# A nanobody against the helical surface of EspC

The nanobody covered a largely helical surface of the excreted virulence factor EspC from Micromonosporaceae, where aliphatic side chains and tyrosines lay among polar and charged residues. All structures and binding outcomes described here were predicted by computation, and none was measured.

Target sequence: MTYISTMPFGPFVAEPPVEAMRQPAAASIQRCYRWLEAASPVLPQVAALAPGLVTAVQQYAAQQYAASLHQSVAVLQTVQHLRATVPGLPAL

Starting nanobody: QLQLVESGGGLVQAGGSMRLSCAASGSIEGSLMGWHRQAPGKQRELVAAIIPGLTYYDDSVKGRFTISRDNTKNTVYLQMNSLKVEDTAVYYCARVGLFDELRLYWGQGTQVTVSS

Predicted structure:
Amino acid sequence: MTYISTMPFGPFVAEPPVEAMRQPAAASIQRCYRWLEAASPVLPQVAALAPGLVTAVQQYAAQQYAASLHQSVAVLQTVQHLRATVPGLPAL
Amino acid sequence: QLQLVESGGGLVQAGGSMRLSCAASGSIEGSLMGWHRQAPGKQRELVAAIIPGLTYYDDSVKGRFTISRDNTKNTVYLQMNSLKVEDTAVYYCARVGLFDELRLYWGQGTQVTVSS
């Protein structure tokens, strides 16, 4: 099945089905949680990532899976930045 | 299924203290637990959250509020000290089962009113 969406520059980008985003969003959230749990003894300031995780969970619960995935990926991008700049943080 | 019941709210003078409790009808292990609040005319906002080994506080409550949990009683607490009029809100307990299909549960809320 092909997705087609309207965008300013043509039909070449389609949004995935809502159901297709559900599992990636859940996996992304769980990865955020696991990382935070492991990182907190090393760098307690990672608690600052909690609001982004909570937002992603709230979006997931509202069945806004694409938004939830986008939010949780943004958290993971911040994690990758922290890992590149702070020694001793756990792997993703 | 899982039910969350908040208690401990009420009327308190500014500068006072109050402790909220959130009793869960089942296990809260493996969960992200949080307190949210909603003041009149405002959106619900995260106040504090707790997972194993980590606590979070909104900047507006740091140093005044403390979140804690007791897994044996399936209860989460919010100790609120040095209360301000702007802390007036309905406070909601929330639970996310991180290994339980990410189900989100809310309590019914408890009113906290801080008078000047």

Residues are numbered sequentially along each chain, without an antibody numbering scheme. At the outset, the binder's CDR3 lay against target residues A26 to R34 and V57 to A61, while CDR2 covered a region from Y33 to P51. Each variant was built on and compared with the baseline, the best design up to that point.

## The CDR3 contact patch

Our model estimated that L102Y greatly diminished binding. The leucine had nestled among A26, I29 and Y60 of the target, whereas the tyrosine variant could not be placed reliably. A rigid ring with a polar tip may have fitted this nonpolar site poorly.

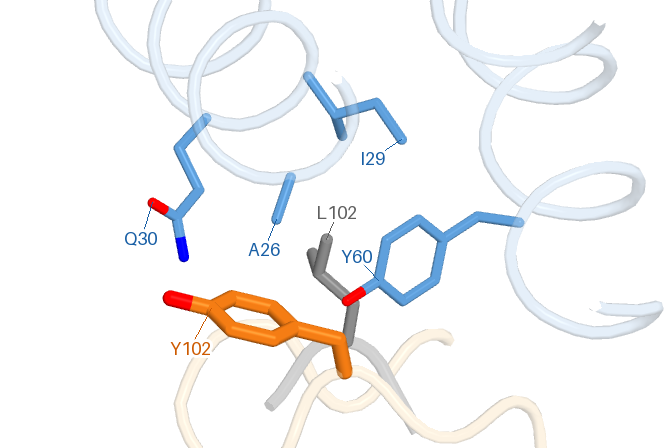
L102Y laid onto the earlier pose, with the old side chain gray, the new one orange and target residues A26, I29, Q30 and Y60 blue. Here and below, any dashes link polar atoms that lie close in one sampled model; the text counts only contacts that most of the models share.

For the binder carrying F99E, predicted association was disfavored relative to the baseline. The phenylalanine had rested on the target's Y33 and R34. Although glutamate might in principle pair with that arginine, no dependable pose emerged, perhaps because a charge beside Y33 was costly to desolvate.

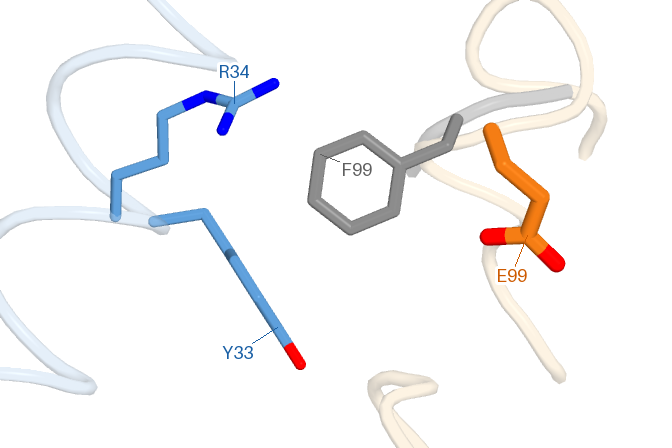
F99E beside target residues Y33 and R34.

L104D gave a far worse binder in the prediction. Leucine had covered the target's Q58 and A61, and with aspartate the binding geometry became uncertain. A short, charged side chain probably could not replace that nonpolar packing.

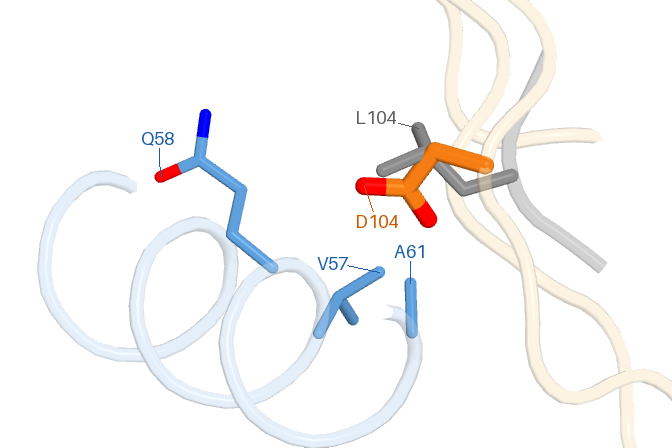
L104D laid onto the earlier pose, near target V57, Q58 and A61.

When the binder took on F99L, its modelled engagement was preserved. Leucine kept no consistent hold on the target's Y33 or R34, which suggested that the ring's packing was dispensable and that glutamate had been penalized for its charge. The baseline retained F99.

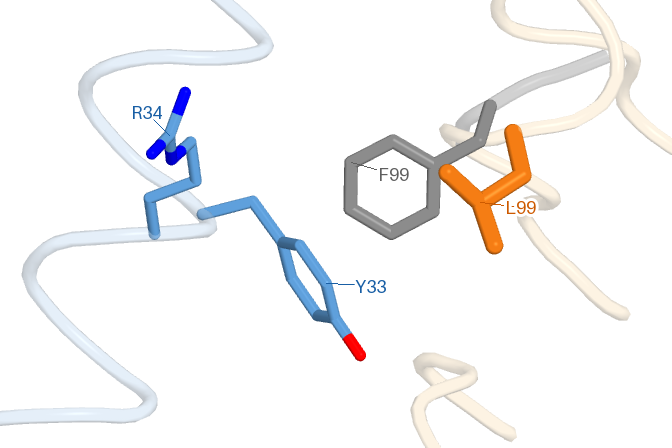
F99L near Y33 and R34 of the target.

## CDR2 and the interface margins

The I51Y variant was predicted to be a much weaker binder than the baseline. Isoleucine had fitted against the target's Y33 and L36, and tyrosine left no trustworthy arrangement to inspect. Crowding by the larger ring was a plausible cause.

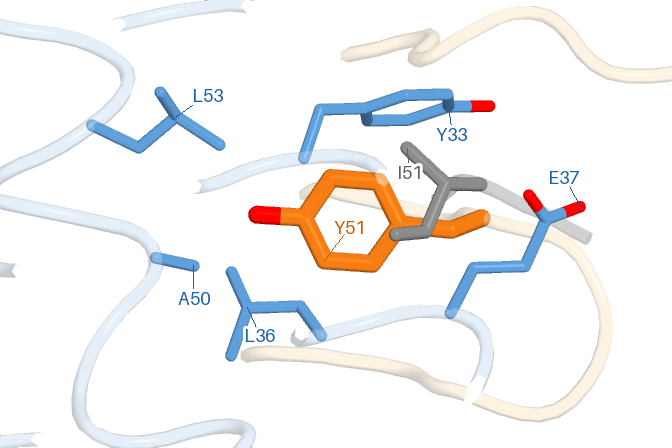
I51Y among target residues Y33, L36, E37, A50 and L53.

What E101W produced, in the model, was weaker binding. This CDR3 glutamate had only grazed the target's Y60, and the variant's pose was unresolved. So slight a contact did not explain the loss, which could have reflected added bulk or the missing charge.

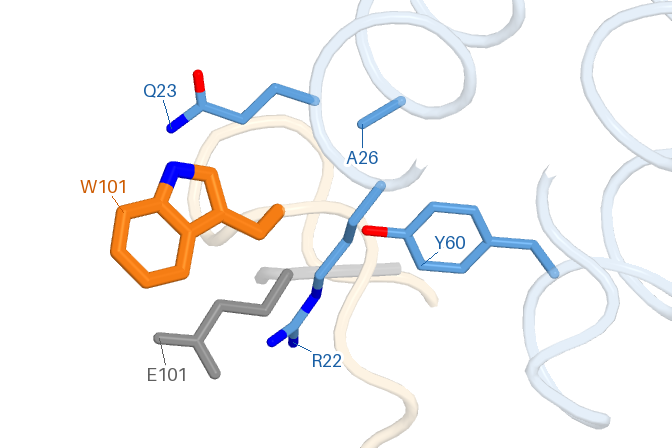
E101W with target residues R22, Q23, A26 and Y60.

By our model's estimate, G53E did not appreciably change binding. Glycine's backbone hydrogen bond to the target's S40 gave way to a glancing contact, so that particular bond appeared inessential. The mutation was not kept.

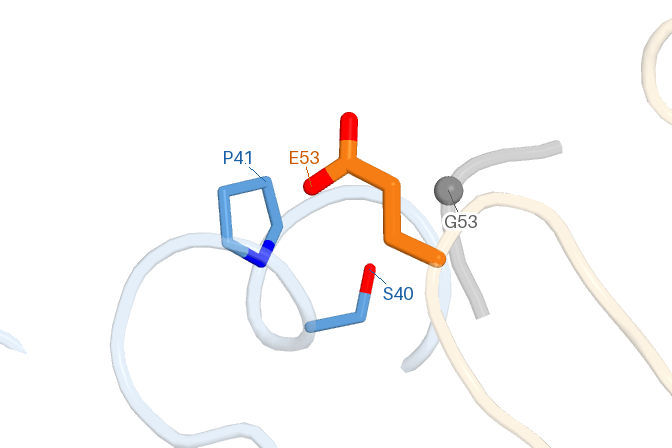
G53E next to target S40 and P41.

## Contacts across the loops

For the binder carrying I51H, E101H and L104T, computed association was less favorable than for the baseline. The original residues had met the target at Y33 and L36, marginally at Y60, and at Q58 and A61, respectively. The variant could not be positioned with confidence. Making two hydrophobic contacts more polar may have been responsible, but no single mutation could be blamed.

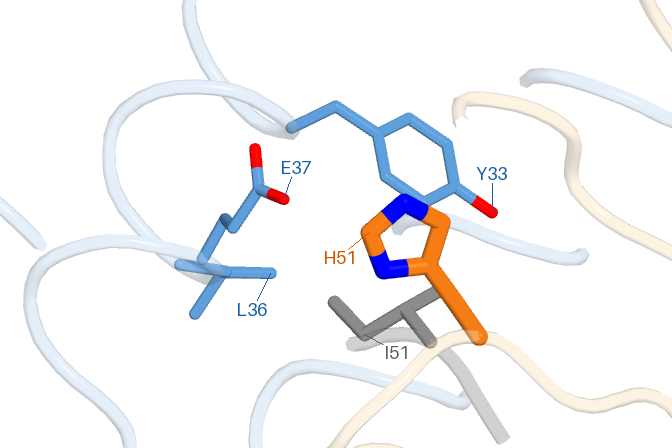
I51H facing target residues Y33, L36 and E37.

S31A, L98V and L102I together made a far better predicted binder, which became the baseline. A31 brushed the target's Y33, where serine had made no lasting contact. V98 kept the backbone hydrogen bond to target Q30 and the packing on Y33 while adding I29, and I102 reached target V57 as well as A26, I29 and Y60.

Elsewhere, binder I51 gained target E37, and the backbone of binder P52 bonded to target S40. Binder L104 exchanged target A61 for V57, and framework L46 lost target V54. The β-branched side chains may have seated CDR3 more snugly, although the contribution of each mutation was not isolated.

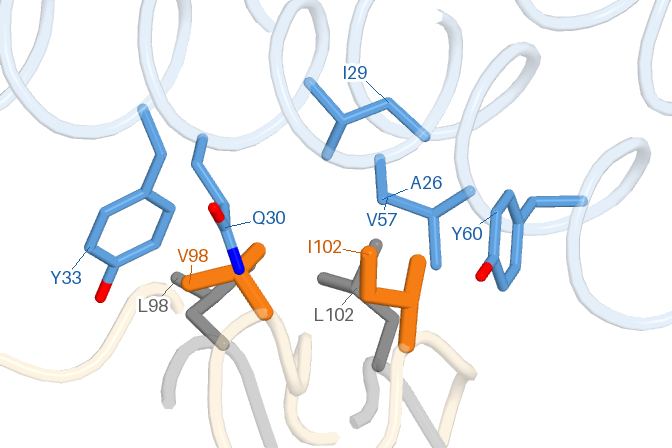
L102I and L98V against target A26, I29, Q30, Y33, V57 and Y60.

## The CDR2 turn

Once the binder took on P52R, its predicted engagement was enhanced, and the mutation was carried forward. Proline had offered a backbone hydrogen bond to the target's S40. Arginine instead lay along target E37 and formed a salt bridge with it, making charge complementarity the likely source of the gain.

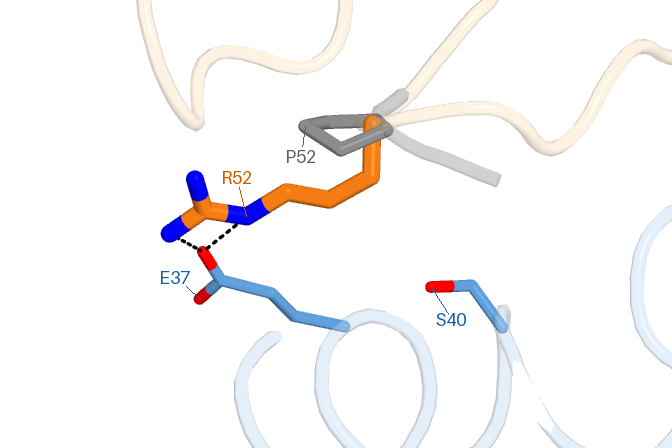
P52R beside target residues E37 and S40.

The L54G variant was modelled as a stronger binder than the baseline and replaced it. Leucine had packed against the target's S40, P44, V46 and A47, whereas glycine merely skimmed S40, P44 and A47. However, binder I51 gained a backbone hydrogen bond to target S40, and R52 reached target P41. Binder L32 shifted its packing from target Y33 to A50, which binder Y56 relinquished. The small, flexible glycine may have allowed its neighbors to settle more favorably.

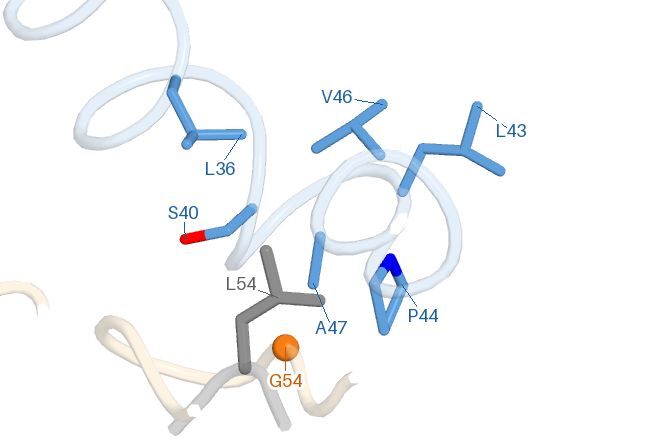
L54G with target residues S40, P44, V46 and A47.

## CDR3 and its outer edge

What V98W, F99Y and I102M produced was essentially unaltered predicted binding. W98 kept the backbone bond to target Q30 and lay on Q30, Y33 and R34, giving up I29. Y99 left target Y33 for a faint contact with Q30, and M102 added Q30 to isoleucine's partners. Nearby gains and losses, including that of the bond between binder I51 and target S40, may have balanced out. None of these mutations was retained.

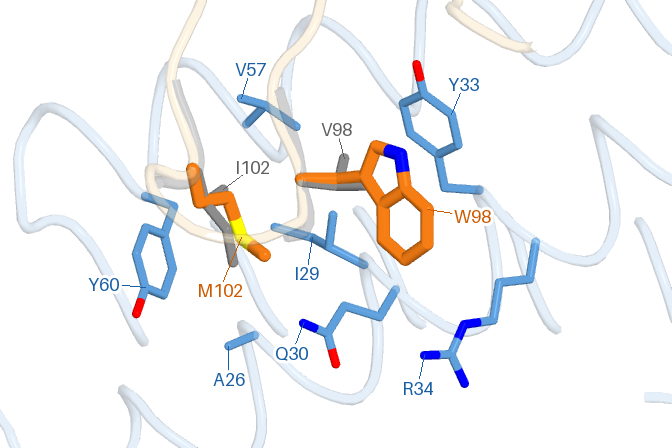
I102M and V98W among target A26, I29, Q30, Y33, R34, V57 and Y60.

Our model estimated that E101D left binding about the same, and the baseline stood. Neither acidic residue touched the target consistently, so shortening the side chain while conserving its charge presumably mattered little.

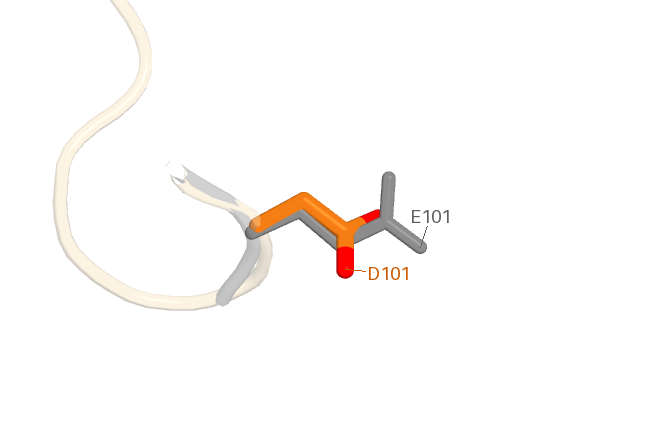
E101D, with no target residue close enough to be drawn.

## The CDR1 and CDR2 flank

For the binder carrying Y56R, predicted association was on par with the baseline. Arginine preserved tyrosine's packing on the target's A47 and P51 and added A48. Its aliphatic stem probably substituted for the ring, with no acidic partner among these residues to reward the charge. Y56 stayed.

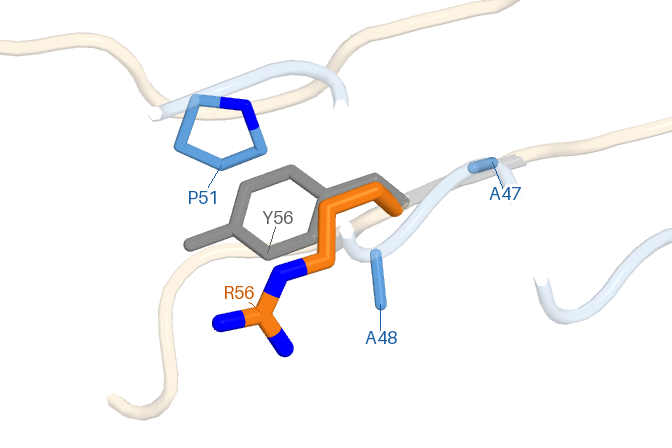
Y56R over target residues A47, A48 and P51.

L32I brought no real change in computed binding and was set aside. Leucine had made a backbone hydrogen bond to the target's Y33 and packed on A50, while isoleucine simply leaned on Y33. Binder I51 also moved from target Y33 and L36 toward S40 and A47, apparently an even exchange.

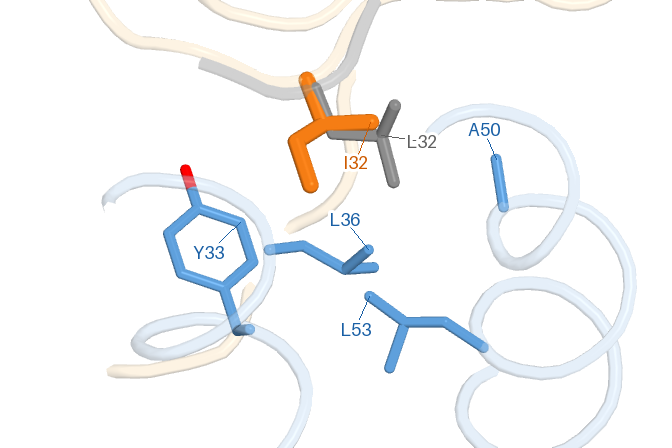
L32I amid target Y33, L36, A50 and L53.

## Nonpolar contacts along the helices

When the binder took on I102M alone, its engagement was expected to be preserved. Methionine retained the target's A26, I29, V57 and Y60 and extended to Q30. A flexible nonpolar chain seemed able to adapt where tyrosine had not, but I102 remained in the baseline.

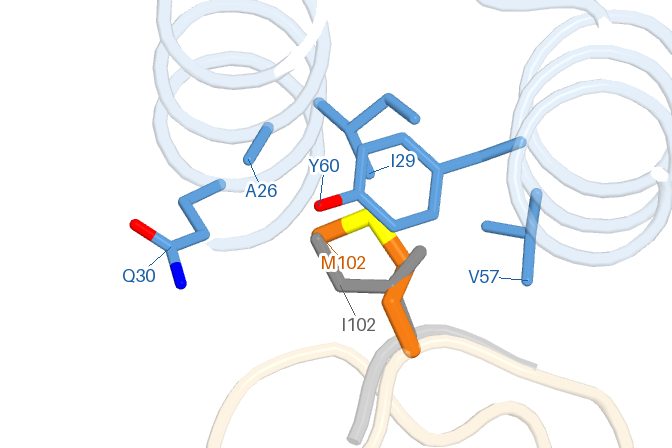
I102M against target A26, I29, Q30, V57 and Y60.

The variant combining E29S, Y56W and V96I was predicted to bind much like the baseline and was not adopted. Binder position 29 had no stable target contact in either form. W56 added target A48 to A47 and P51, and I96 added target Y33 and L53 to V57. These gains may have been offset as binder L32 lost its bond to target Y33, I51 its packing on that tyrosine, and L104 its contact with target V57.

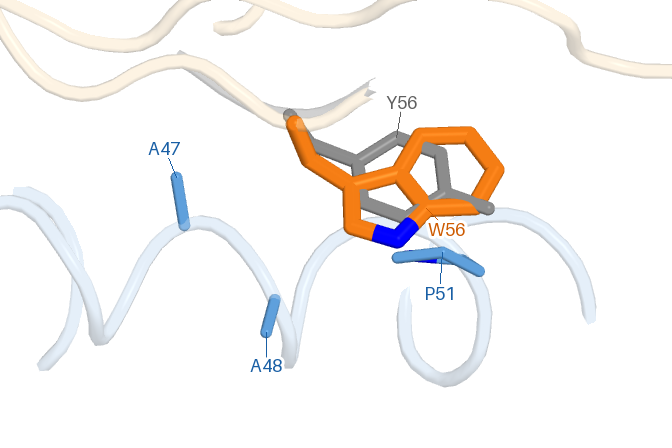
Y56W beside target A47, A48 and P51.

What V98W produced by itself was practically unaltered binding in the model, so valine stayed. Tryptophan again traded the target's I29 for packing on Q30 and R34, keeping the Y33 contact and the backbone bond to Q30. Because that bond used the main chain, it may have helped the position tolerate very different side-chain sizes.

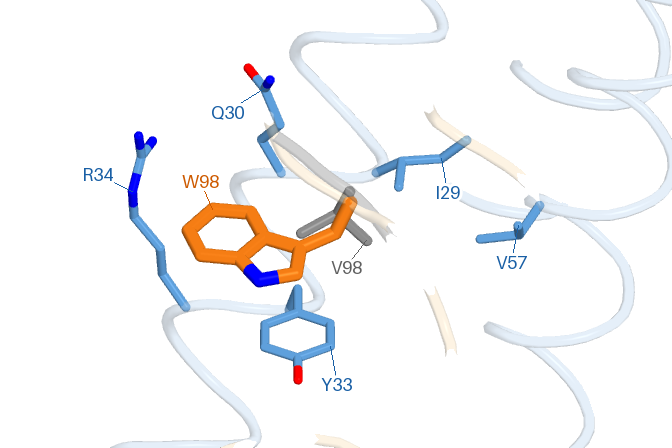
V98W with target residues I29, Q30, Y33, R34 and V57.

## The interface as a whole

The best design carried S31A, P52R, L54G, L98V and L102I. It was predicted to bind far better than the starting nanobody, with a confidently modelled interface.

Its sequence was: QLQLVESGGGLVQAGGSMRLSCAASGSIEGALMGWHRQAPGKQRELVAAIIRGGTYYDDSVKGRFTISRDNTKNTVYLQMNSLKVEDTAVYYCARVGVFDEIRLYWGQGTQVTVSS

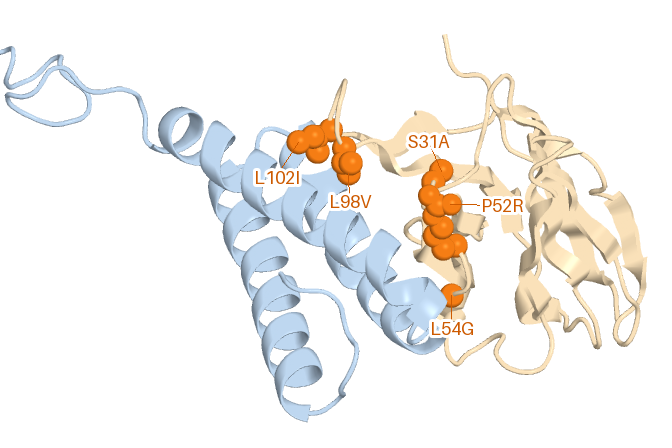
The whole complex, with the target pale blue, the binder pale orange and side chains that differ from the start as orange spheres.

The predictions favored aliphatic side chains at the center of the binder's interface: I51 against target Y33 and L36, I102 among target A26, I29, V57 and Y60, and L104 on target V54, V57 and Q58. Methionine also served at 102, and position 98 accepted valine or tryptophan while its backbone bonded to target Q30. The largest predicted gain belonged jointly to A31, V98 and I102. In CDR2, the preference was for arginine at 52, opposite target E37, and glycine at 54.

Binder positions 32, 53 and 56 tolerated the replacements tried, and extra contacts from larger side chains did not necessarily improve predicted binding. The predictions argued against tyrosine at 51 or 102, acidic residues at 99 or 104, and tryptophan at 101.